# Design review: a minibinder for extracellular solute-binding protein family 3 protein 3

The target is extracellular solute-binding protein family 3 protein 3, from the Rhizobium/Agrobacterium group.

Target sequence: MTDIDIAKVRRAIAPSGTLRTTINVGNPILASRKDVPGGVAGVSVDLARTLAERLDGALELVVLESAGEAVTAVEEGRADIGFFARDPTRAQLIAFTAPYVLIEGCYLVRDGSPVSEMKDIDVAGRRVVVGKGSAYDLYLTRELRHATIERAATSPTVIQHFLETSADIAAGVRQQLQQDADRFGGLRLLAGRFMVIEQAMGVARTHGPVAESYLTAFVESAKAEGLVTDFLKANGVDAVSVAPLTVDVISS

Starting binder: DDRDDRYDDYDRDDDRDGRDSRERRLEKRERDALDLIMPPPMKDGGPEDKQIVLEIVIELLKELRKHA

A model of the two together, with the target as the first chain:
């Protein structure tokens, strides 16, 4: 039993009497429609249920098809909280927690490659393979100045394109590339990452500082307790990593 | 240190002293948790809000200590 006056916290974060949580099924990594009680499953759903249980409150899932709909629902007061890619431009109306998971973009090369660090990537003559239409395609199209981008049909087929051609670099999700390196041999990931998507929870700022503080602490507790790890495992999610505790990131 | 209040602000004296690295890491984590949980909007809250937020910080610190 905690020493927190949970009834007061519940009234702050769920003023309607029920915690209303957006669930974005347009991002199937974190939530998707399933034939289960509630009609959806995923890490987002598990976090929402855990939060409602800790608040000793009822939960309503507001199932939506896109991130934009989720933002609008929270801003307009049709939901109390949601799950978002952390974004400073949304911070005026929604208070974001620190991230609970990270999706990291990394590079893979052949063992004998002269490419050894990030600065070796964007060099004239280098050929970088990405999945067509992926977040990595969009990012690298915007950011690379000298290297050439080649597009495999889908993200899962990047490694096949890479192995079948003389392409220098494969780009994609850290965990997928590591699996490819383990599977095929003779390959290695470059240290570091070229992009990261930070997934966080958020609450409408109109709910006030008690709600904001509780949700922030909830996410840190869920990470520290290993719940985020457990939820990723339970849902078979292997394309993301648990975000570090915020106190460990800002310590110097 | 004879004071009960051993977690007050000691940055002025930074004693490099004999505290083990775990204790210094916990003190740092306590300050960081306070800053994380009590952002500027808390300045506008009333006494009840401040008390509840303090309770939230205390519970977070208990959880962080289990995993230090």
């Amino acid at each position: 039993m905690t020493d927190i006056d949970i009834a007061k916290v519940r009234r702050a974060i769920a003023p309607s009497g029920t915690l209303r949580t957006t669930i974005n099924v347009g991002n199937p990594i974190l939530a998707s429609r399933k034939d289960v009680p509630g009609g959806v499953a995923g890490v987002s759903v598990d976090l929402a249920r855990t939060l409602a249980e800790r608040l000793d409150g009822a939960l309503e899932l507001v199932v939506l098809e896109s991130a934009g709909e989720a933002v609008t629902a929270v801003e307009e007061g049709r939901a109390d909280i949601g799950f978002f890619a952390r974004d400073p431009t949304r911070a005026q109306l929604i208070a974001f927690t620190a991230p609970y998971v990270l999706i990291e973009g990394c590079y893979l090369v052949r063992d004998g490659s002269p490419v050894s660090e990030m600065k070796d990537i964007d060099v004239a003559g280098r050929r970088v393979v990405v999945g067509k239409g992926s977040a990595y395609d969009l990012y690298l199209t915007r950011e690379l100045r000298h290297a050439t981008i080649e597009r495999a049909a889908t993200s899962p087929t990047v490694i096949q394109h890479f192995l079948e051609t003389s392409a220098d670099i494969a780009a994609g999700v850290r965990q997928q590339l590591q699996q490819d390196a383990d599977r095929f041999g003779g390959l290695r990931l470059l240290a570091g990452r070229f992009m990261v998507i930070e997934q966080a929870m958020g609450v409408a700022r109109t709910h006030g500082p008690v709600a904001e503080s509780y949700l922030t602490a909830f996410v840190e507790s869920a990470k520290a307790e290993g719940l985020v790890t457990d939820f990723l495992k339970a849902n078979g999610v292997d394309a993301v990593s648990v975000a570090p505790l915020t106190v460990d990131v800002i310590s110097s | 240190d004879d004071r009960d209040d051993r977690y007050d602000d000691y940055d002025r004296d930074d004693d490099r002293d004999g505290r083990d690295s775990r204790e210094r890491r916990l003190e740092k984590r306590e300050r960081d948790a306070l800053d994380l949980i009590m952002p500027p909007p808390m300045k506008d809250g009333g006494p009840e809000d401040k008390q509840i937020v303090l309770e939230i910080v205390i519970e977070l610190l208990k959880e962080l200590r289990k995993h230090a």

All structures and binding outcomes here are computed predictions, not measurements.

## 1. L36->R/I52->Q/E59->Y

In the starting binder, L36 rests against target T216, E220 and T246, I52 against target K8 and V210, and E59 against target I4. For this variant, the interface is predicted to bind worse, so the starting design remains the incumbent.

The binder shifts, losing the R29 salt bridge to target D248 and the I37 backbone hydrogen bond to target S213. R36 moves to target I250, Q52 hydrogen-bonds to the target D5 backbone, and Y59 stays on target I4. Removing a well-seated leucine may drive the shift.

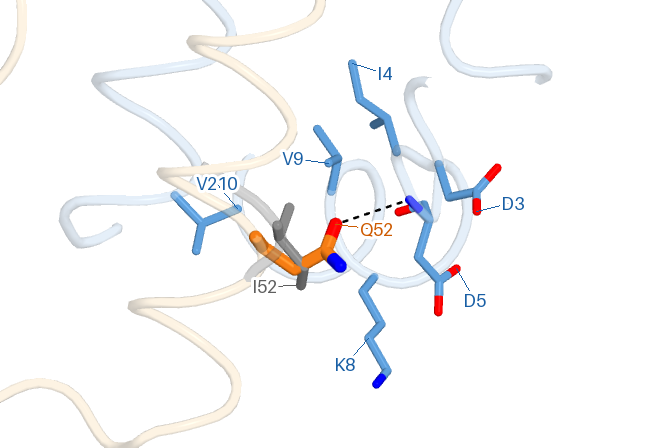
I52->Q beside target D5, K8 and V210, with the old side chain gray, the new one orange and target residues blue. Each close-up shows one of several predicted models, with close polar atoms joined by dashes; some don't hold up in repeat predictions, and the text doesn't count them.

## 2. D32->N/E63->V/H67->N

D32 touches target V247 and I250, E63 meets target S221 and the like-charged E225, and H67 hydrogen-bonds to the target A224 backbone. This variant may well bind more tightly than the incumbent, according to the prediction, and replaces it.

N32 gains a hydrogen bond to the target V247 backbone, V63 keeps its neighbors without the charge, and N67 merely touches target A224. An amide donor and reduced repulsion could both contribute.

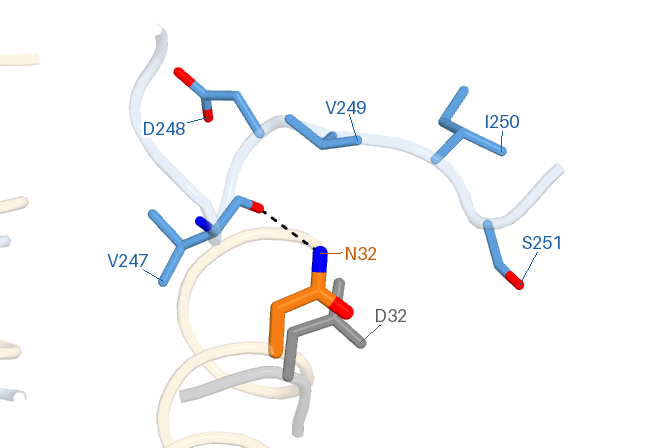
D32->N beside target V247 through S251.

## 3. K28->R/P41->Q/N67->R

K28 hydrogen-bonds to the target D248 backbone, loop residue P41 has no lasting contact, and N67 touches target A224. The variant's predicted binding roughly parallels that of the incumbent, which stays.

R28 lets go, Q41 remains free and R67 keeps target A224. Binder E59 gains a hydrogen bond to the target D3 backbone, possibly offsetting the loss.

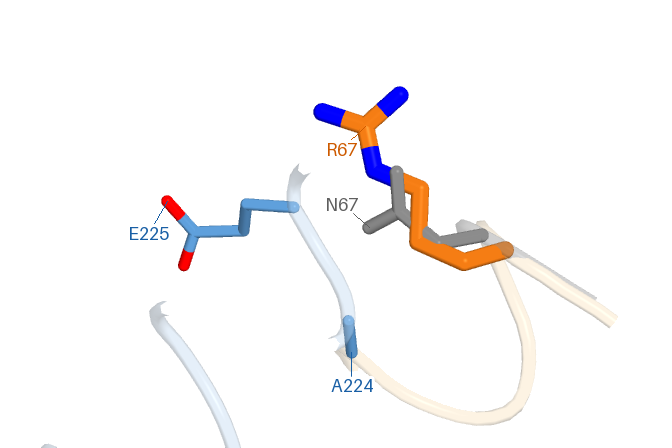
N67->R beside target A224 and E225.

## 4. D35->K/I37->V/E48->D

D35 has no steady partner, I37 lies on target S213, T216 and A217, and E48 forms a salt bridge with target K8. With these mutations, predicted affinity climbs, and the variant becomes the incumbent.

K35 hydrogen-bonds to the target S251 backbone, and N32 to target S252. V37 keeps its backbone bond to target S213, while D48 only grazes target K8. A better grip on the target's C-terminal tail plausibly outweighs the lost bridge.

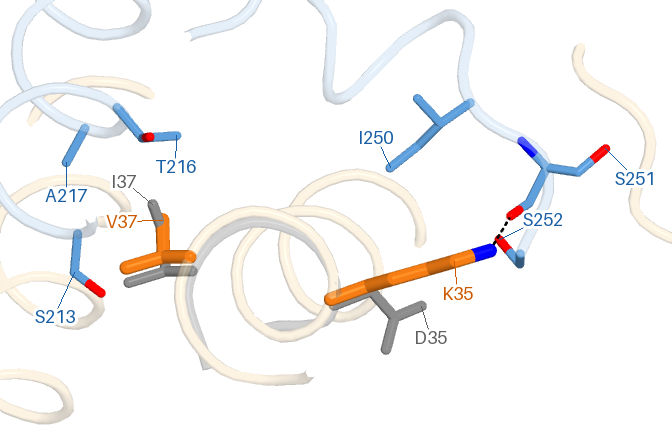
I37->V and D35->K with target S213, T216, A217 and I250 through S252.

## 5. L36->Y/I52->Y/V63->Y

L36 sits on target T216, E220 and T246, I52 on target K8 and V210, and V63 on target S221 and E225. The modelled interface binds far worse, and the incumbent stands.

No reliable placement emerges. Three aromatic rings may be too bulky for these aliphatic positions, but no single tyrosine can be blamed.

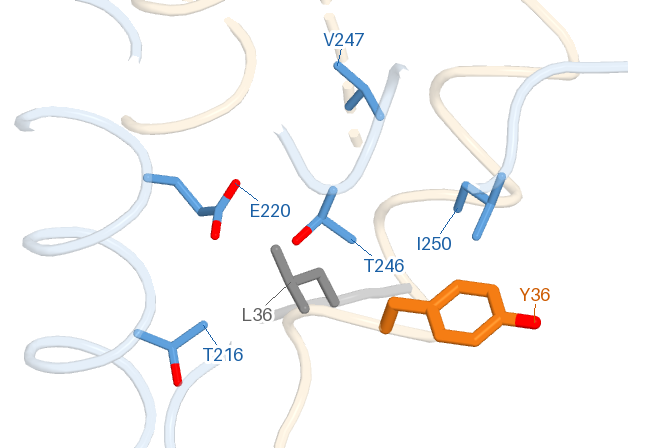
L36->Y among target T216, E220, T246, V247 and I250.

## 6. Y7->L/E55->R/I56->L

Loop residue Y7 has no stable contact. In helix 2, E55 touches target I4, and I56 touches target I4, S213 and Y214. As modelled, this variant may well bind far less tightly than the incumbent, and it is dropped.

L7 stays free, R55 adds target D3 and L56 keeps the same partners, which hardly explains the decline. Elsewhere, N32 and K35 lose hydrogen bonds to the target's tail and V53 leaves target V210, suggesting subtly altered seating.

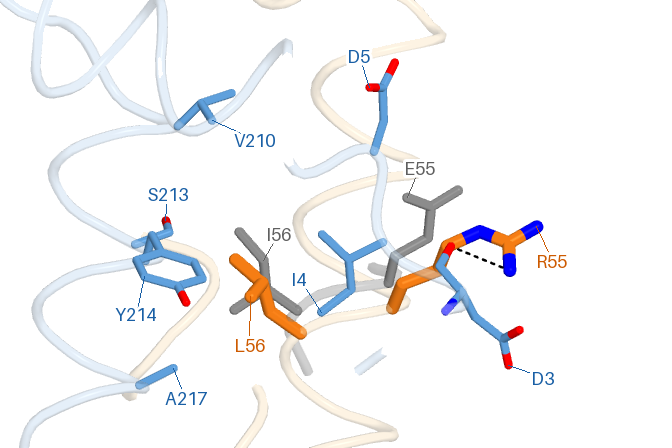
I56->L and E55->R near target D3, I4, S213 and Y214.

## 7. D49->V/V53->M/I56->F

Along helix 2, D49 meets target V210, V53 meets target V210 and S213, and I56 meets target I4, S213 and Y214. The variant's predicted binding falls far short of the incumbent's, so nothing carries forward.

The binder has no dependable pose. Larger side chains on successive turns, at 53 and 56, may hold the helix off the target.

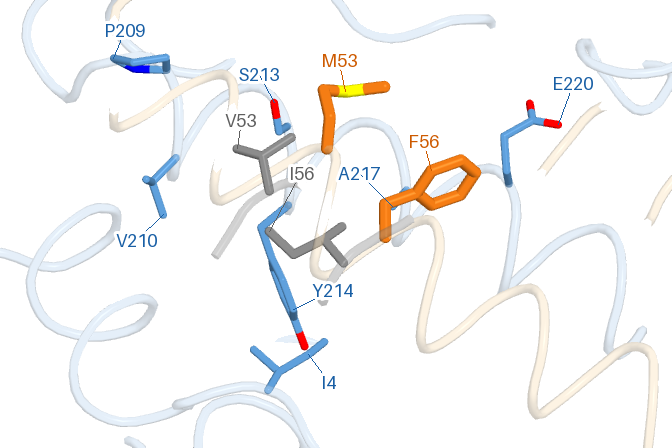
I56->F and V53->M laid onto the incumbent's pose, near target I4, V210, S213 and Y214.

## 8. R29->M/V37->Q/L60->V

R29 pairs with target D248, V37 sits on target S213 and A217, and L60 spans target A217, E220 and S221. With these mutations, expected affinity falls sharply, and the incumbent is kept.

The binder moves, and K28 and N32 lose hydrogen bonds to the target's tail. M29 disengages, Q37 makes only glancing contacts, and V60 reaches just target A217. Both the missing charge pair and the reduced nonpolar packing probably matter.

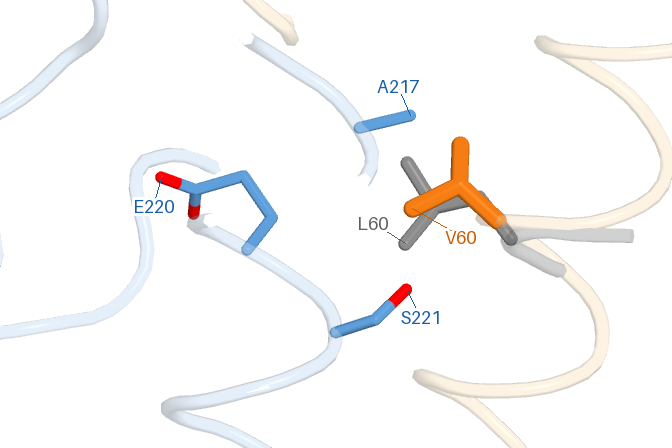
L60->V beside target A217, E220 and S221.

## 9. Y7->W/R29->E/D48->E

Y7 is unengaged, R29 lies on target V247 and pairs with target D248, and D48 grazes target K8. For this variant, the computed interface binds worse, leaving the incumbent in place.

W7 stays free and E48 restores the bridge to target K8, but E29 detaches, and K28 and N32 lose bonds to the target's backbone. As with methionine, removing the arginine appears to loosen the hold on the tail.

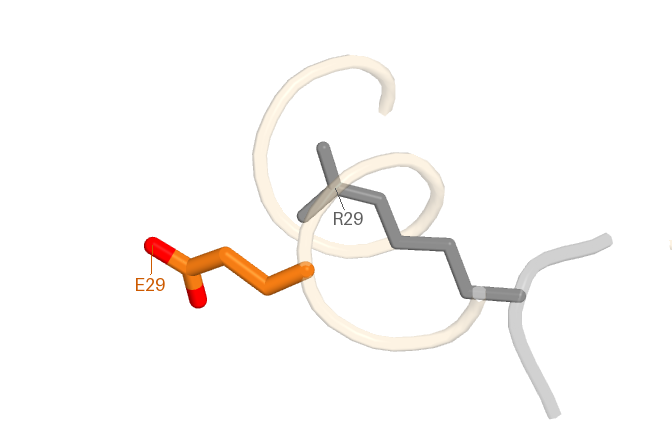
R29->E with the old binder laid onto the new pose and no target residue near enough to draw.

## 10. V37->E/I56->E/V63->R

V37 contacts target S213 and A217, I56 contacts target I4, S213 and Y214, and V63 contacts target S221 and E225. By prediction, this variant may well bind far less tightly than the incumbent, which is retained.

No clear docking arrangement results. All three mutations put charges where nonpolar groups pack, and stripping water from those charges is probably costly.

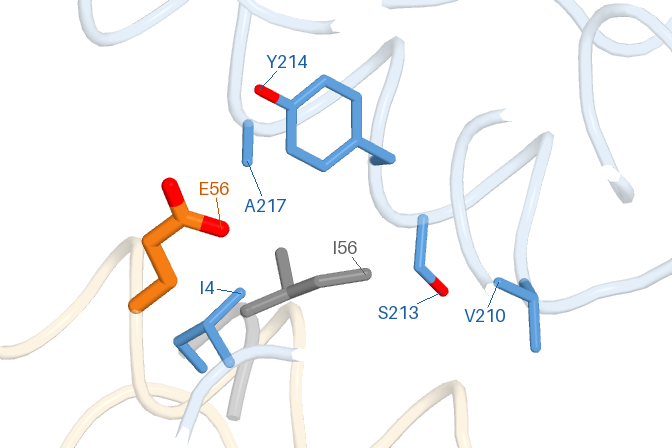
I56->E among target I4, V210, S213, Y214 and A217.

## 11. P41->D/G45->L/E59->D

In the binder's loop, P41 is free and G45 brushes target P209, while E59 in helix 2 touches target T2 and I4. In predicted binding, this variant outperforms the incumbent and takes its place.

L45 and P39 now rest on target P209, D41 is free, and D59 keeps target I4. Binder M42 leaves target P209, and I52 and V53 leave target V210. Leucine's nonpolar contact with the proline is a plausible source of the gain, though it is not tested alone.

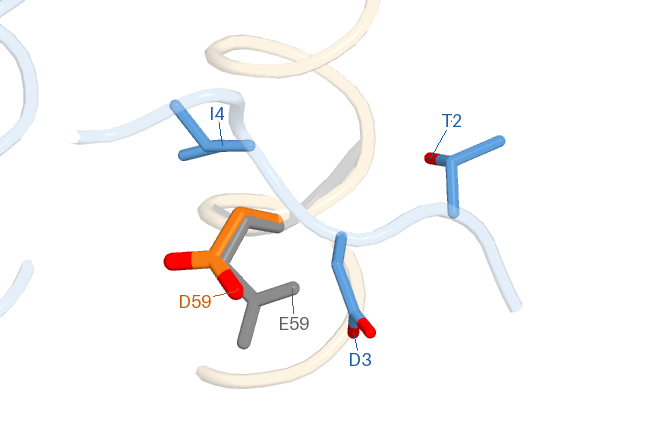
E59->D beside target T2, D3 and I4.

## 12. K35->R/V37->I/E55->Q

K35 touches target I250 and bonds to the target S251 backbone, V37 sits on target S213 and A217, and E55 meets target I4. Predicted affinity is essentially preserved, and the incumbent stays.

R35 only skims the target's tail and L60 leaves target A217, while I37 adds target T216 and Q55 adds target D3. These conservative exchanges seem to balance.

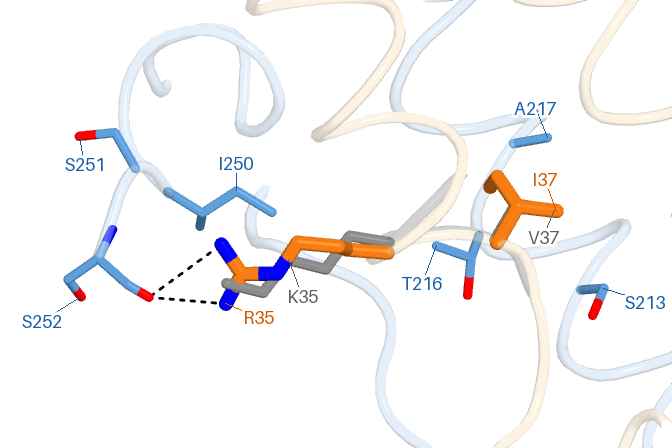
V37->I and K35->R with target S213, T216, A217 and I250 through S252.

## 13. A33->F/K35->M/K62->F

A33 and K62 lightly touch target V247 and M1 respectively, and K35 holds target I250 and S251. This variant's interface is predicted to bind far worse, and it is set aside.

Both phenylalanines settle on those neighbors, but M35 disengages, N32 loses its bond to the target I250 backbone, and V37 leaves target S213. Extra hydrophobic contact apparently cannot replace these hydrogen bonds.

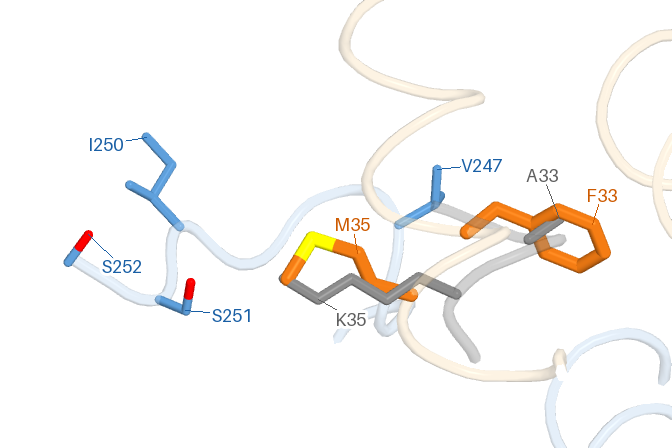
A33->F and K35->M beside target V247 and I250 through S252.

## 14. K28->R/A33->R/I56->K

K28 bonds to the target D248 backbone, A33 brushes target V247, and I56 lies against target S213 and Y214. As computed, this variant may well bind far less tightly than the incumbent, which carries on.

Its position on the target is unresolved. Since R28 is tolerated in variant 3, suspicion falls on a buried charge at 56 or added bulk at 33.

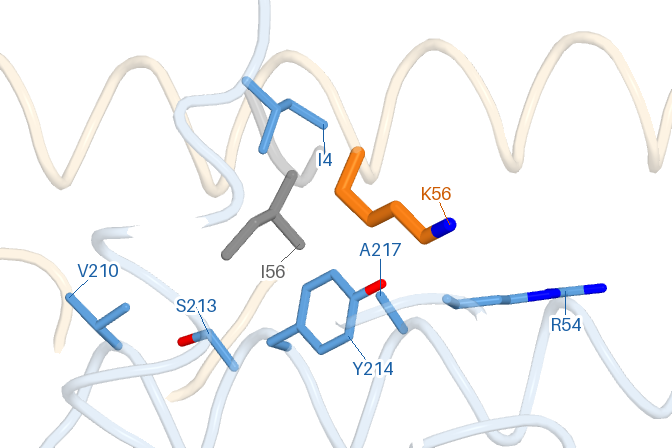
I56->K among target I4, R54, V210, S213, Y214 and A217.

## 15. I56->V/I58->L/L60->F

I56 touches target S213 and Y214, I58 has no consistent partner, and L60 covers target A217, E220 and S221. The variant's modelled binding about matches the incumbent's, and it is not adopted.

V56 keeps only target Y214, L58 stays free, and F60 extends to target V247. Binder E55 also bonds to the target D5 backbone. The larger residue at 60 may compensate for the smaller one at 56.

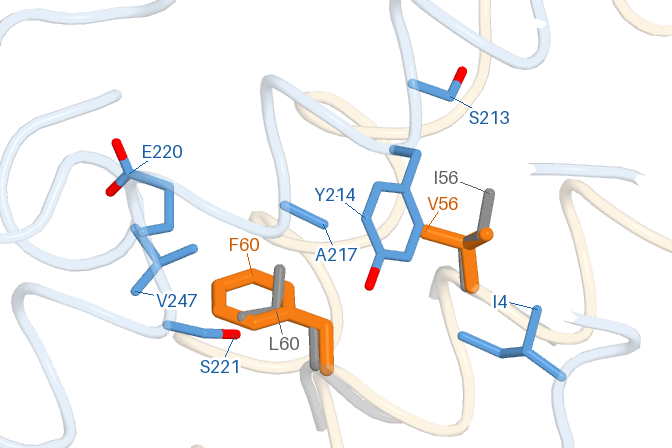
L60->F and I56->V near target S213, Y214, A217, E220, S221 and V247.

## Final design

Variant 11 is the best overall, with a confidently modelled interface and far better predicted binding than the start. It carries D32->N/D35->K/I37->V/P41->D/G45->L/E48->D/E59->D/E63->V/H67->N.

Final binder: DDRDDRYDDYDRDDDRDGRDSRERRLEKRERNALKLVMPPDMKDLGPDDKQIVLEIVIDLLKVLRKNA

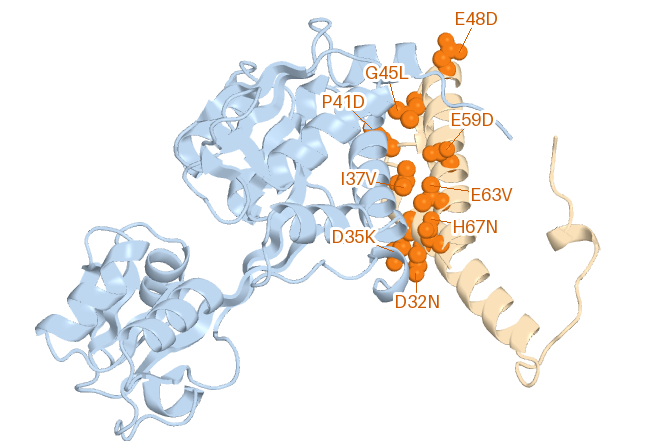
The final complex, with the target pale blue, the binder pale orange and side chains that differ from the start as orange spheres.

## What this target wants

Every variant combines three mutations, so preferences at single positions are inferences. Along the target's tail, V247 to S251, the predictions favor polar partners on binder helix 1: R29 for the salt bridge to target D248, and K28, N32 and K35 as donors to the target's backbone.

Against the target helix from S213 to E225, they favor nonpolar binder side chains: leucine at 36, valine or isoleucine at 37, isoleucine at 56, leucine at 60 and valine at 63. Valine at 56 is tolerated alongside phenylalanine at 60. Leucine at binder position 45 appears to suit target P209, whereas a salt bridge to target K8 seems dispensable.

The predictions disfavor combinations that remove R29 or L36, strip the donor from 35, put charge at 37 or 56, or crowd 33, 52 and 53. Binder position 56 deserves particular care, since every variant without a beta-branched residue there, even the one with leucine, is predicted to bind far worse.